Researcher: The binder covers a patch of Dialister thioredoxin made of loops and adjoining helices, with a tryptophan, a cysteine and prolines on one side and a methionine-bearing loop on the other.

Target sequence: MMMSKEIHSAADFEKEITNHKGYALVDFWATWCPPCRMMAPVLESAEQQLGDKINFVKVDVDEQQQLAAEFDIMSIPTLVVFKDGKPVKRMSGYRPLDTFVEELKSAVES

Starting minibinder, 63 residues: GKLSEEDRKELEREFRDLSMGISAFIGEYERNDGNVPEPYIEEAIRRMIKQLRKIEKILEKAR

How does the binder sit there?

Modeller: Its first helix supplies most of the contacts, while its second reaches the target's Trp32 and Pro34. Every structure and outcome here is computed, and none comes from a measurement. Each round alters the working design, meaning the best one so far.

Researcher: Round one puts glutamate in place of Ala24, arginine in place of Glu28 and glutamate in place of Tyr40. The alanine rests on target Cys33, the others on target Pro34. What happens?

Modeller: The variant is a far poorer predicted binder, with no reliable placement on the target. Charged side chains may fit badly around this largely nonpolar spot, though the blame cannot be divided among them.

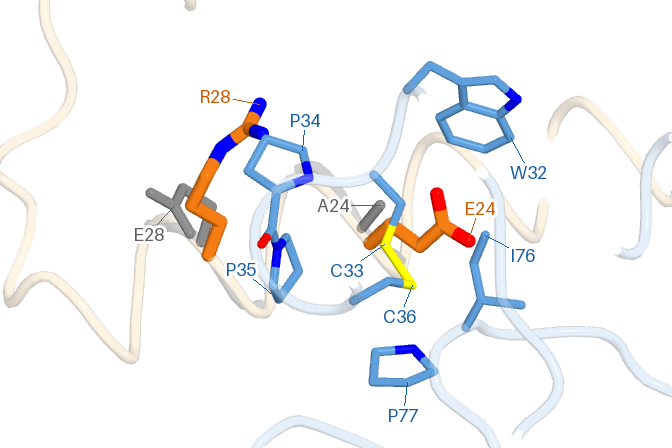
Glutamate in place of Ala24 and arginine in place of Glu28, overlaid on the earlier pose near target Cys33 and Pro34, with old side chains gray, new ones orange and target residues blue. Throughout, dashed lines are the polar contacts of just the one model drawn; the discussion ignores those that don't recur across predictions.

Researcher: What about serine in place of Ala24, aspartate in place of Glu28 and lysine in place of Arg47? The originals touch the target's Cys33, Pro34 and Trp32, respectively.

Modeller: That too gives a much poorer predicted binder, and its position is uncertain. Each substitution is chemically mild, which suggests that exact shape matters in at least one of these places.

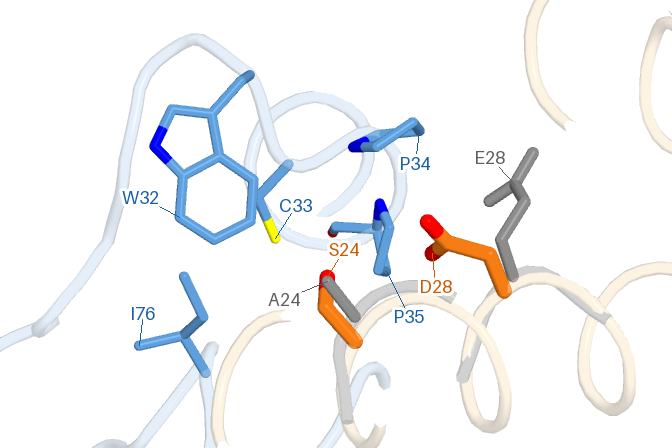
Aspartate in place of Glu28 and serine in place of Ala24, overlaid on the earlier pose beside target Cys33 and Pro34.

Researcher: Round three has glutamine in place of Arg13, valine in place of Arg31 and phenylalanine in place of Arg47. On the target, the first arginine grazes Gln65, the second lies against Met38 and Tyr94, and the third meets Trp32.

Modeller: Together they make a poorer predicted binder, so the start remains the working design. No dependable arrangement emerges to show which substitution is responsible.

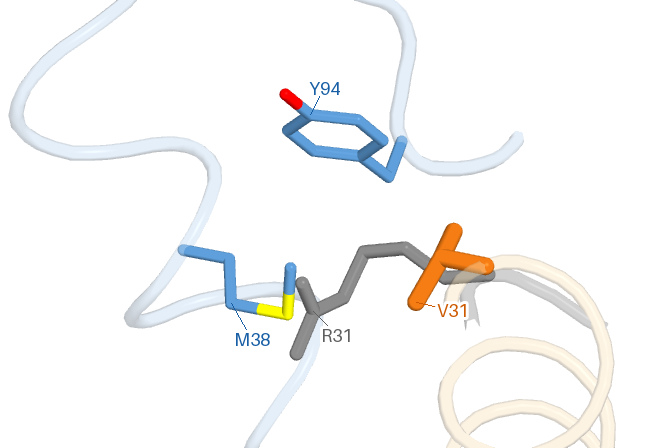
Valine in place of Arg31, with target Met38 and Tyr94.

Researcher: And tyrosine in place of Asp17, which only brushes target Gln65?

Modeller: This is a far better predicted binder and becomes the working design. Tyr17 lies against target Val61 and hydrogen-bonds to its backbone. Binder Met20 shifts its packing from target Met74 to Ile73, and its backbone now hydrogen-bonds to that of Met74. Tyrosine probably suits the site because its ring covers nonpolar surface while its hydroxyl reaches a polar partner beyond aspartate's range.

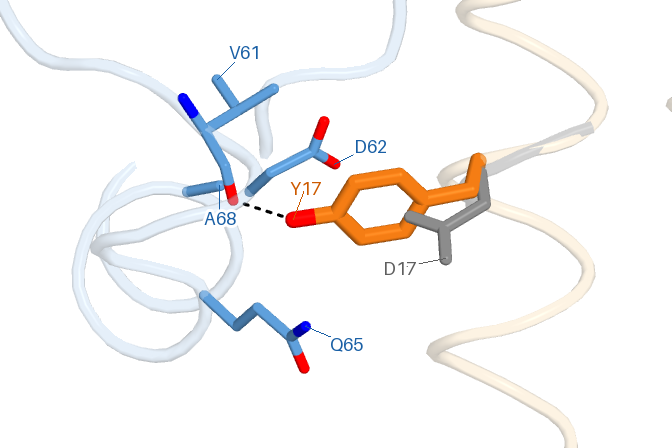
Tyrosine in place of Asp17, among target Val61, Asp62, Gln65 and Ala68.

Researcher: With Tyr17 kept, how does tyrosine in place of Glu28 fare? The glutamate sits on target Pro34.

Modeller: It yields a poorer predicted binder and is set aside. The ring touches target Pro34 and Met38, and binder Ala24 gains target Pro35. Those contacts do not explain the decline, and they show that touching more of the target is no guarantee of improvement.

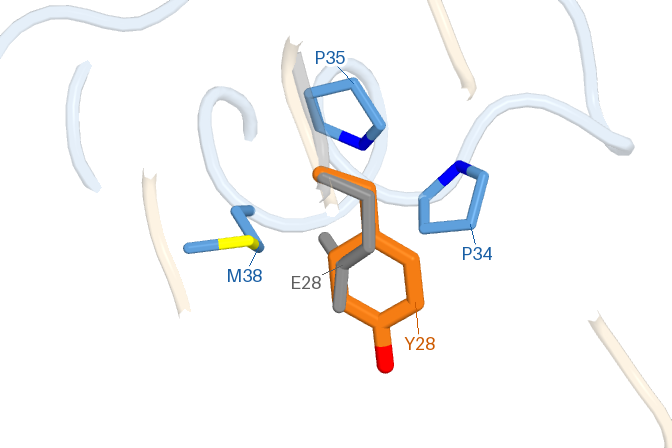
Tyrosine in place of Glu28, beside target Pro34, Pro35 and Met38.

Researcher: Round six puts lysine in place of Arg16. That arginine lies along the target's Ala68, Ala69, Ile73 and Met74, forms a salt bridge with Asp72 and hydrogen-bonds to the Ile73 backbone.

Modeller: The result is a far poorer predicted binder that finds no settled position. Lysine keeps the positive charge, so charge alone appears insufficient. It lacks arginine's flat, branched tip, which can pack and donate hydrogen bonds in several directions.

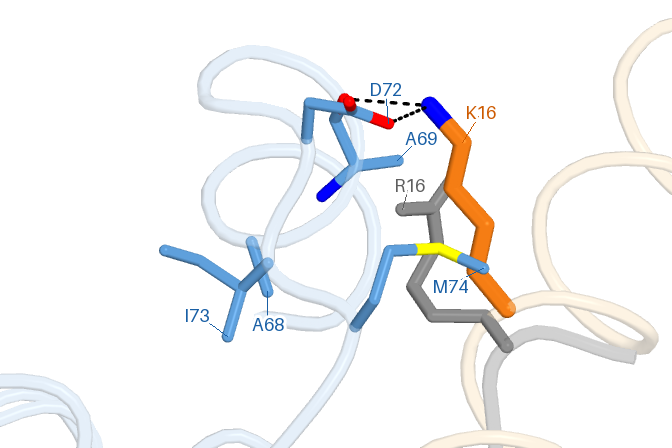
Lysine in place of Arg16, with target Ala68, Ala69, Asp72, Ile73 and Met74.

Researcher: Next come tyrosine in place of Glu28, isoleucine in place of Arg31 and leucine in place of Asn32. The glutamate touches target Pro34, the arginine touches target Met38 and Tyr94, and the asparagine has no lasting contact.

Modeller: A better predicted binder results, and all three join the working design. Tyr28 covers target Pro34, Pro35 and Met38, while Ile31 meets target Pro35, Met38 and Tyr94. Binder Leu32 makes no steady contact, and binder Tyr17 gains target Gln65. A more hydrophobic face plausibly matches this patch. Since Tyr28 alone was unfavorable, one or both of its companions seem necessary for the gain.

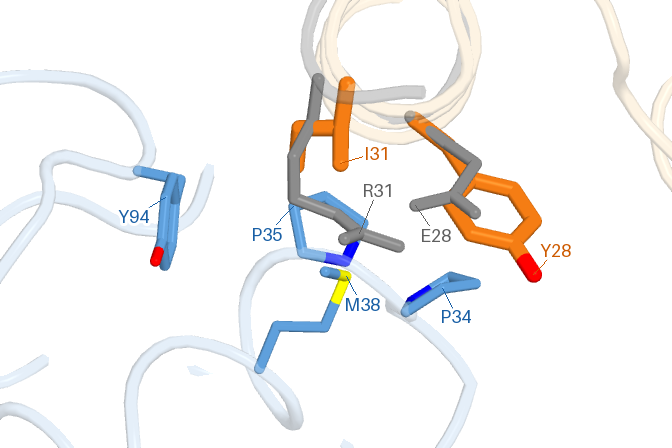
Isoleucine in place of Arg31 and tyrosine in place of Glu28, with target Pro34, Pro35, Met38 and Tyr94.

Researcher: What of leucine in place of Arg16 with isoleucine in place of Gly21? The arginine bridges to target Asp72 and packs around it, while the glycine skims target Trp32.

Modeller: As a predicted binder it is about equal, so the working design stands. Leu16 touches target Ala69 and Met74 without the salt bridge, and Ile21 rests on target Trp32. Binder Arg13 gains target Ala69, binder Phe15 loses target Met74, and binder Tyr17 trades its hydrogen bond to target Val61 and its Gln65 contact for a hydrogen bond to Trp32. Gains may offset losses, but neither substitution is tested alone.

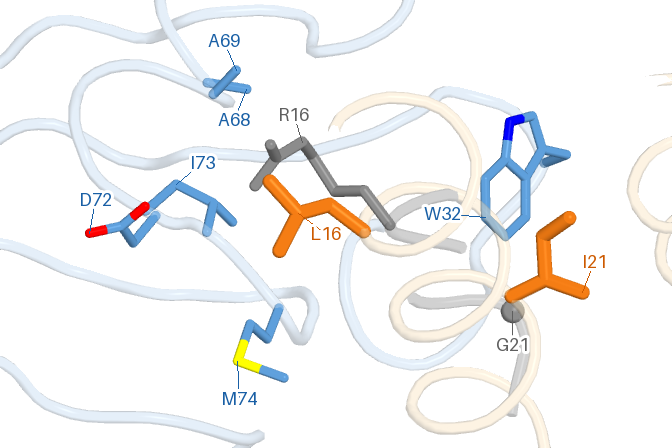
Leucine in place of Arg16 and isoleucine in place of Gly21, with target Trp32, Ala69, Asp72 and Met74.

Researcher: Round nine is leucine in place of Phe15, whose ring leans on target Met74.

Modeller: It is neither a better nor a poorer predicted binder, and Phe15 stays. Leucine scarcely reaches the methionine, suggesting that the ring's contact contributes little.

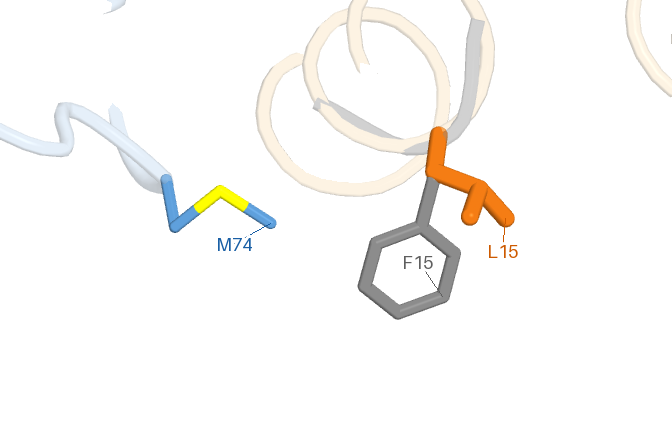
Leucine in place of Phe15, beside target Met74.

Researcher: Now take tyrosine in place of Phe15 and isoleucine in place of Arg16. Both originals touch target Met74, and the arginine also meets target Ala68, Ala69, Asp72 and Ile73.

Modeller: That pair makes a much poorer predicted binder. Both new residues touch only Met74. Losing the arginine's wider contacts is a likely cause. Leucine was tolerated there in round eight, but it has a different shape and came with Ile21, which may have compensated.

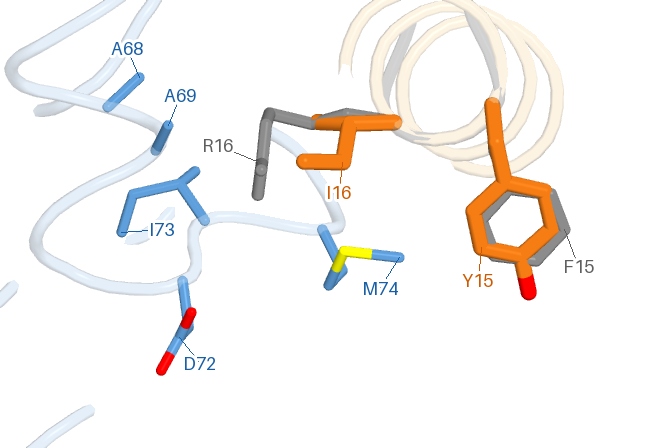
Isoleucine in place of Arg16 and tyrosine in place of Phe15, near target Asp72, Ile73 and Met74.

Researcher: How about phenylalanine in place of Ala24, which sits against target Cys33?

Modeller: The design becomes a far poorer predicted binder and cannot be placed with confidence. The helix probably runs so close to the target here that a methyl group fits and a ring does not.

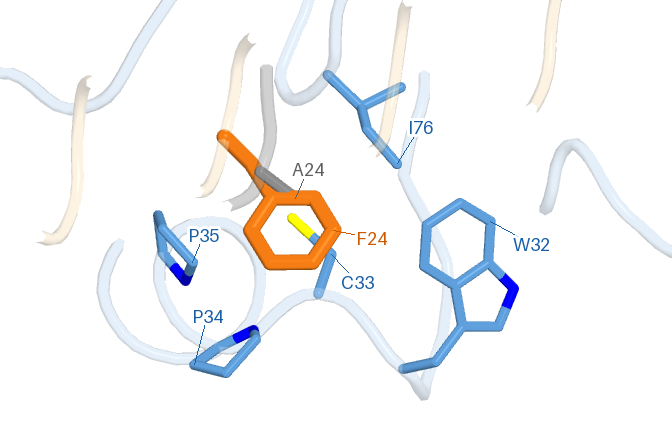
Phenylalanine in place of Ala24, among target Trp32, Cys33, Pro34, Pro35 and Ile76.

Researcher: Round twelve pairs leucine in place of Phe15 with arginine in place of Ile49. The phenylalanine contacts target Met74, while the isoleucine, on the second helix, has no consistent target contact.

Modeller: This one is a better predicted binder, and both substitutions carry forward. Leu15 just grazes the methionine, and Arg49 finds no regular partner on the target. Because Leu15 alone made no clear difference, the gain seems to come from Arg49 or the pairing. The contacts do not reveal why.

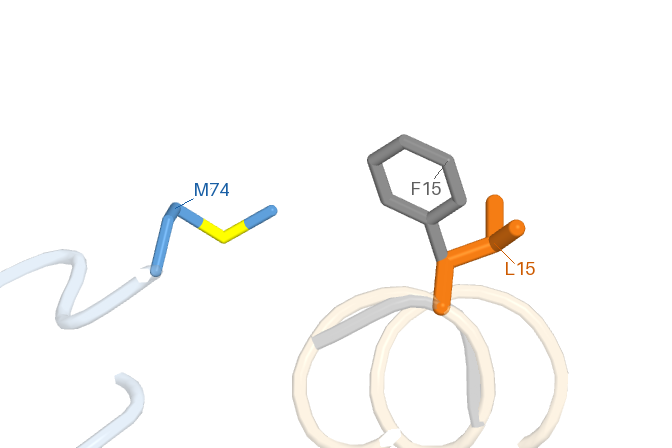
Leucine in place of Phe15, with target Met74.

Researcher: Then isoleucine in place of Arg16, threonine in place of Ser19 and isoleucine in place of Tyr28? The arginine holds its network around target Asp72, the serine touches target Met74 and hydrogen-bonds to its backbone, and the tyrosine covers target Pro34, Pro35 and Met38.

Modeller: They produce a far poorer predicted binder. Ile16 hardly reaches target Ile73 and Met74, Thr19 keeps the packing without the hydrogen bond, and Ile28 retains only target Pro34. Binder Tyr17 loses packing on target Val61 and bonds to Asp62, while binder Met20 loses target Ser75 and binder Ala24 gains target Pro35. The lost polar contacts may matter most, though no single cause is isolated.

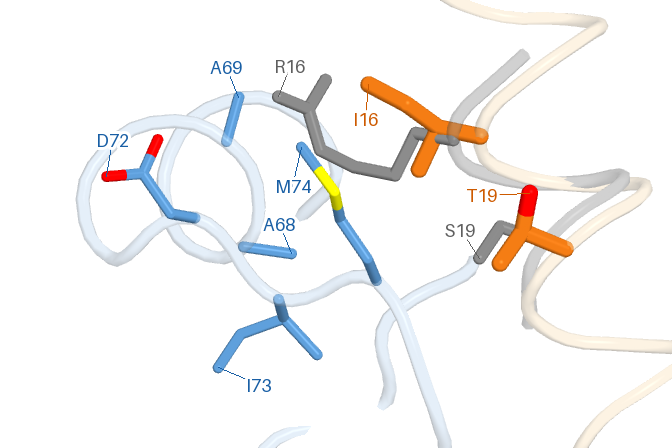
Isoleucine in place of Arg16 and threonine in place of Ser19, near target Asp72, Ile73 and Met74.

Researcher: What follows from lysine in place of Met20? The methionine nestles among the target's Val61, Ile73, Ser75 and Ile76.

Modeller: A much poorer predicted binder, with no trustworthy pose. Lysine is similarly long and flexible, but burying its charge among mostly hydrophobic residues is probably costly.

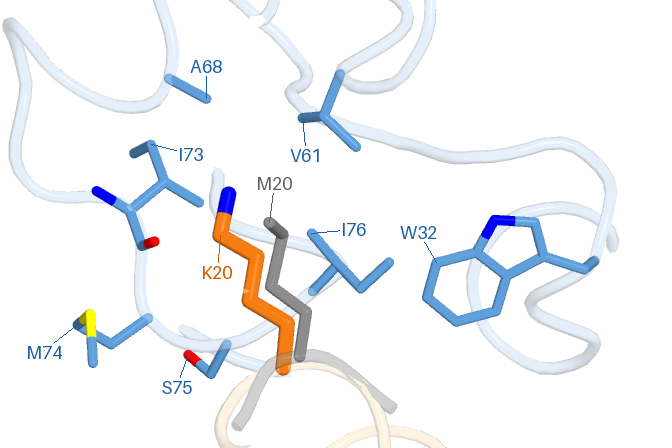
Lysine in place of Met20, overlaid on the earlier pose among target Val61, Ile73, Ser75 and Ile76.

Researcher: Round fifteen uses lysine in place of Arg16, the partner of target Asp72, and arginine in place of Tyr28, which lies over target Pro34, Pro35 and Met38.

Modeller: It is a poorer predicted binder by a wide margin, and its placement is unresolved. Lys16 was damaging alone and could account for this, so the round says little about Arg28.

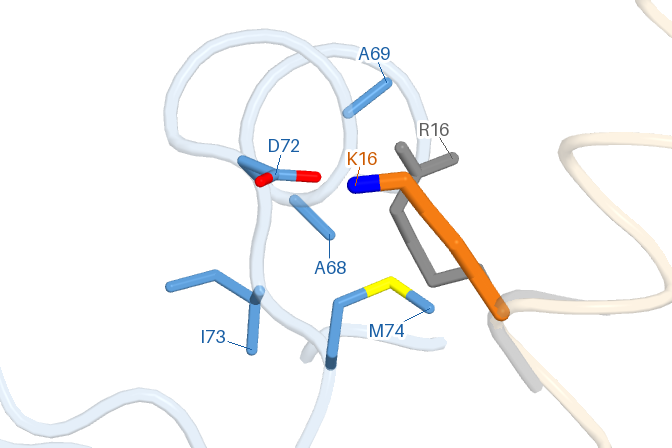
Lysine in place of Arg16, overlaid on the earlier pose near target Asp72, Ile73 and Met74.

Researcher: Consider tyrosine in place of Arg13, tryptophan in place of Met20 and tyrosine in place of Arg47. In that order, the originals brush target Gln65, fill the hollow by target Val61 and Ile76, and rest on target Trp32.

Modeller: The combination is a poorer predicted binder. Tyr13 packs against target Gln65, and Trp20 spreads from target Trp32 to Ala68 and Ile76, hydrogen-bonding to the Ile73 backbone. Binder Tyr17 adds target Trp32, Asp62 and Gln65. However, Tyr47 has no stable contact, and binder Arg16 loses its salt bridge, its backbone hydrogen bond and target Ala68. The bulky Trp20 may be displacing that arginine.

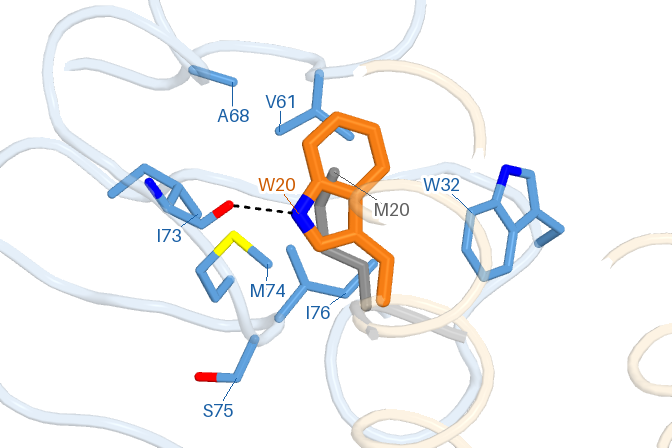
Tryptophan in place of Met20, with target Trp32, Val61, Ala68, Ile73 and Ile76.

Researcher: And isoleucine in place of Arg47 by itself, where the arginine lies on target Trp32?

Modeller: That leaves a poorer predicted binder. Ile47 makes no sustained contact, and binder Tyr17 gives up packing on target Val61 for Trp32, with hydrogen bonds to target Asp62 and Gln65. Arginine's reach and its flat, charged tip probably suit the tryptophan ring.

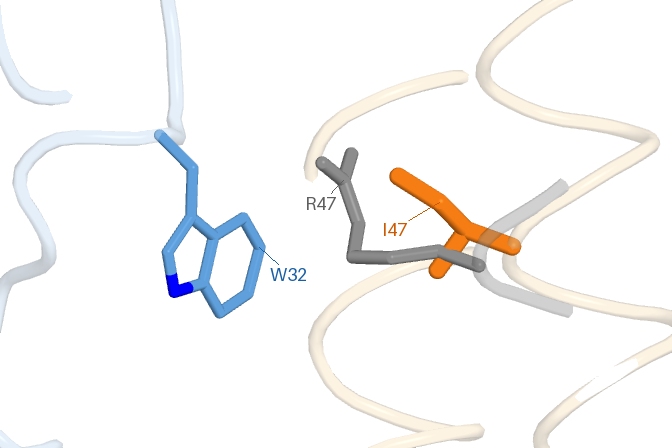
Isoleucine in place of Arg47, with target Trp32.

Researcher: Round eighteen has phenylalanine in place of Leu15, lysine in place of Met20 and valine in place of Ala24. The leucine grazes target Met74, the methionine sits by target Val61 and Ile76, and the alanine meets target Cys33.

Modeller: The variant is a far poorer predicted binder, lacking any clear pose. Lys20 may be enough to explain it, as in round fourteen, although valine could add crowding.

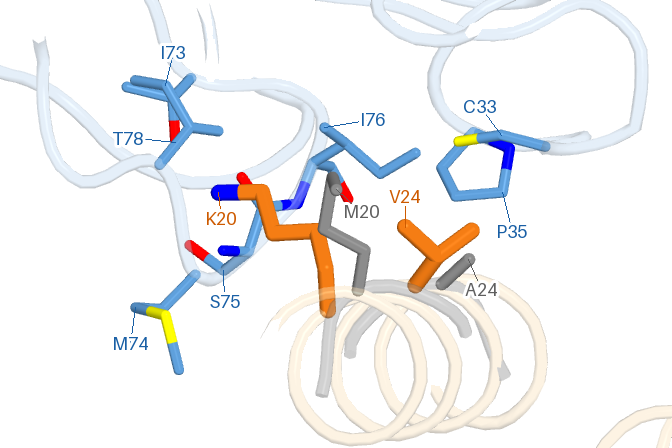
Lysine in place of Met20 and valine in place of Ala24, overlaid on the earlier pose near target Cys33, Ile73 and Ile76.

Researcher: What about leucine in place of Ala24 and glutamate in place of Arg47, the residues against target Cys33 and Trp32?

Modeller: They give a much poorer predicted binder with no convincing placement. Crowding by leucine and loss of the arginine's contact would both agree with earlier rounds, but their shares are unknown.

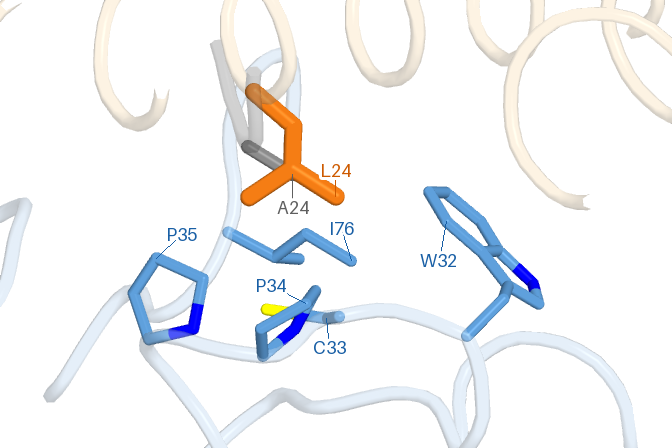
Leucine in place of Ala24, near target Trp32, Cys33 and Pro34.

Researcher: Which design comes out best overall?

Modeller: The working design from round twelve, a far better predicted binder than the start, with a confidently modelled interface. It carries Leu15, Tyr17, Tyr28, Ile31, Leu32 and Arg49.

Its sequence: GKLSEEDRKELERELRYLSMGISAFIGYYEILDGNVPEPYIEEAIRRMRKQLRKIEKILEKAR

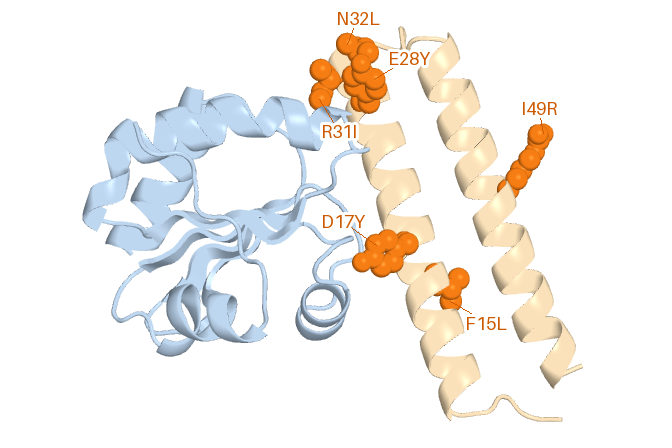
The whole final complex, with the target pale blue, the binder pale orange and side chains that differ from the start as orange spheres.

Researcher: So what does this target want from a binder?

Modeller: The predictions favor tyrosine at binder position 17, against target Val61, and methionine at 20, in the neighboring hydrophobic hollow. They favor arginine at 16, pairing with target Asp72, a small alanine at 24 against target Cys33, and arginine at 47 on target Trp32. Binder Ser19 and Ser23 hydrogen-bond to the target backbone at Met74 and Ile76, though neither is tested alone. Over the target's prolines and Met38, binder Tyr28 and Ile31 are favored as a set with Leu32. Binder Arg49 is favored alongside Leu15, for reasons the interface does not show.

The predictions argue against lysine at 16 or 20, bulk at 24 and isoleucine at 47. They also caution against judging a substitution by added contact alone, since a larger side chain can touch more of the target and still give a poorer predicted binder.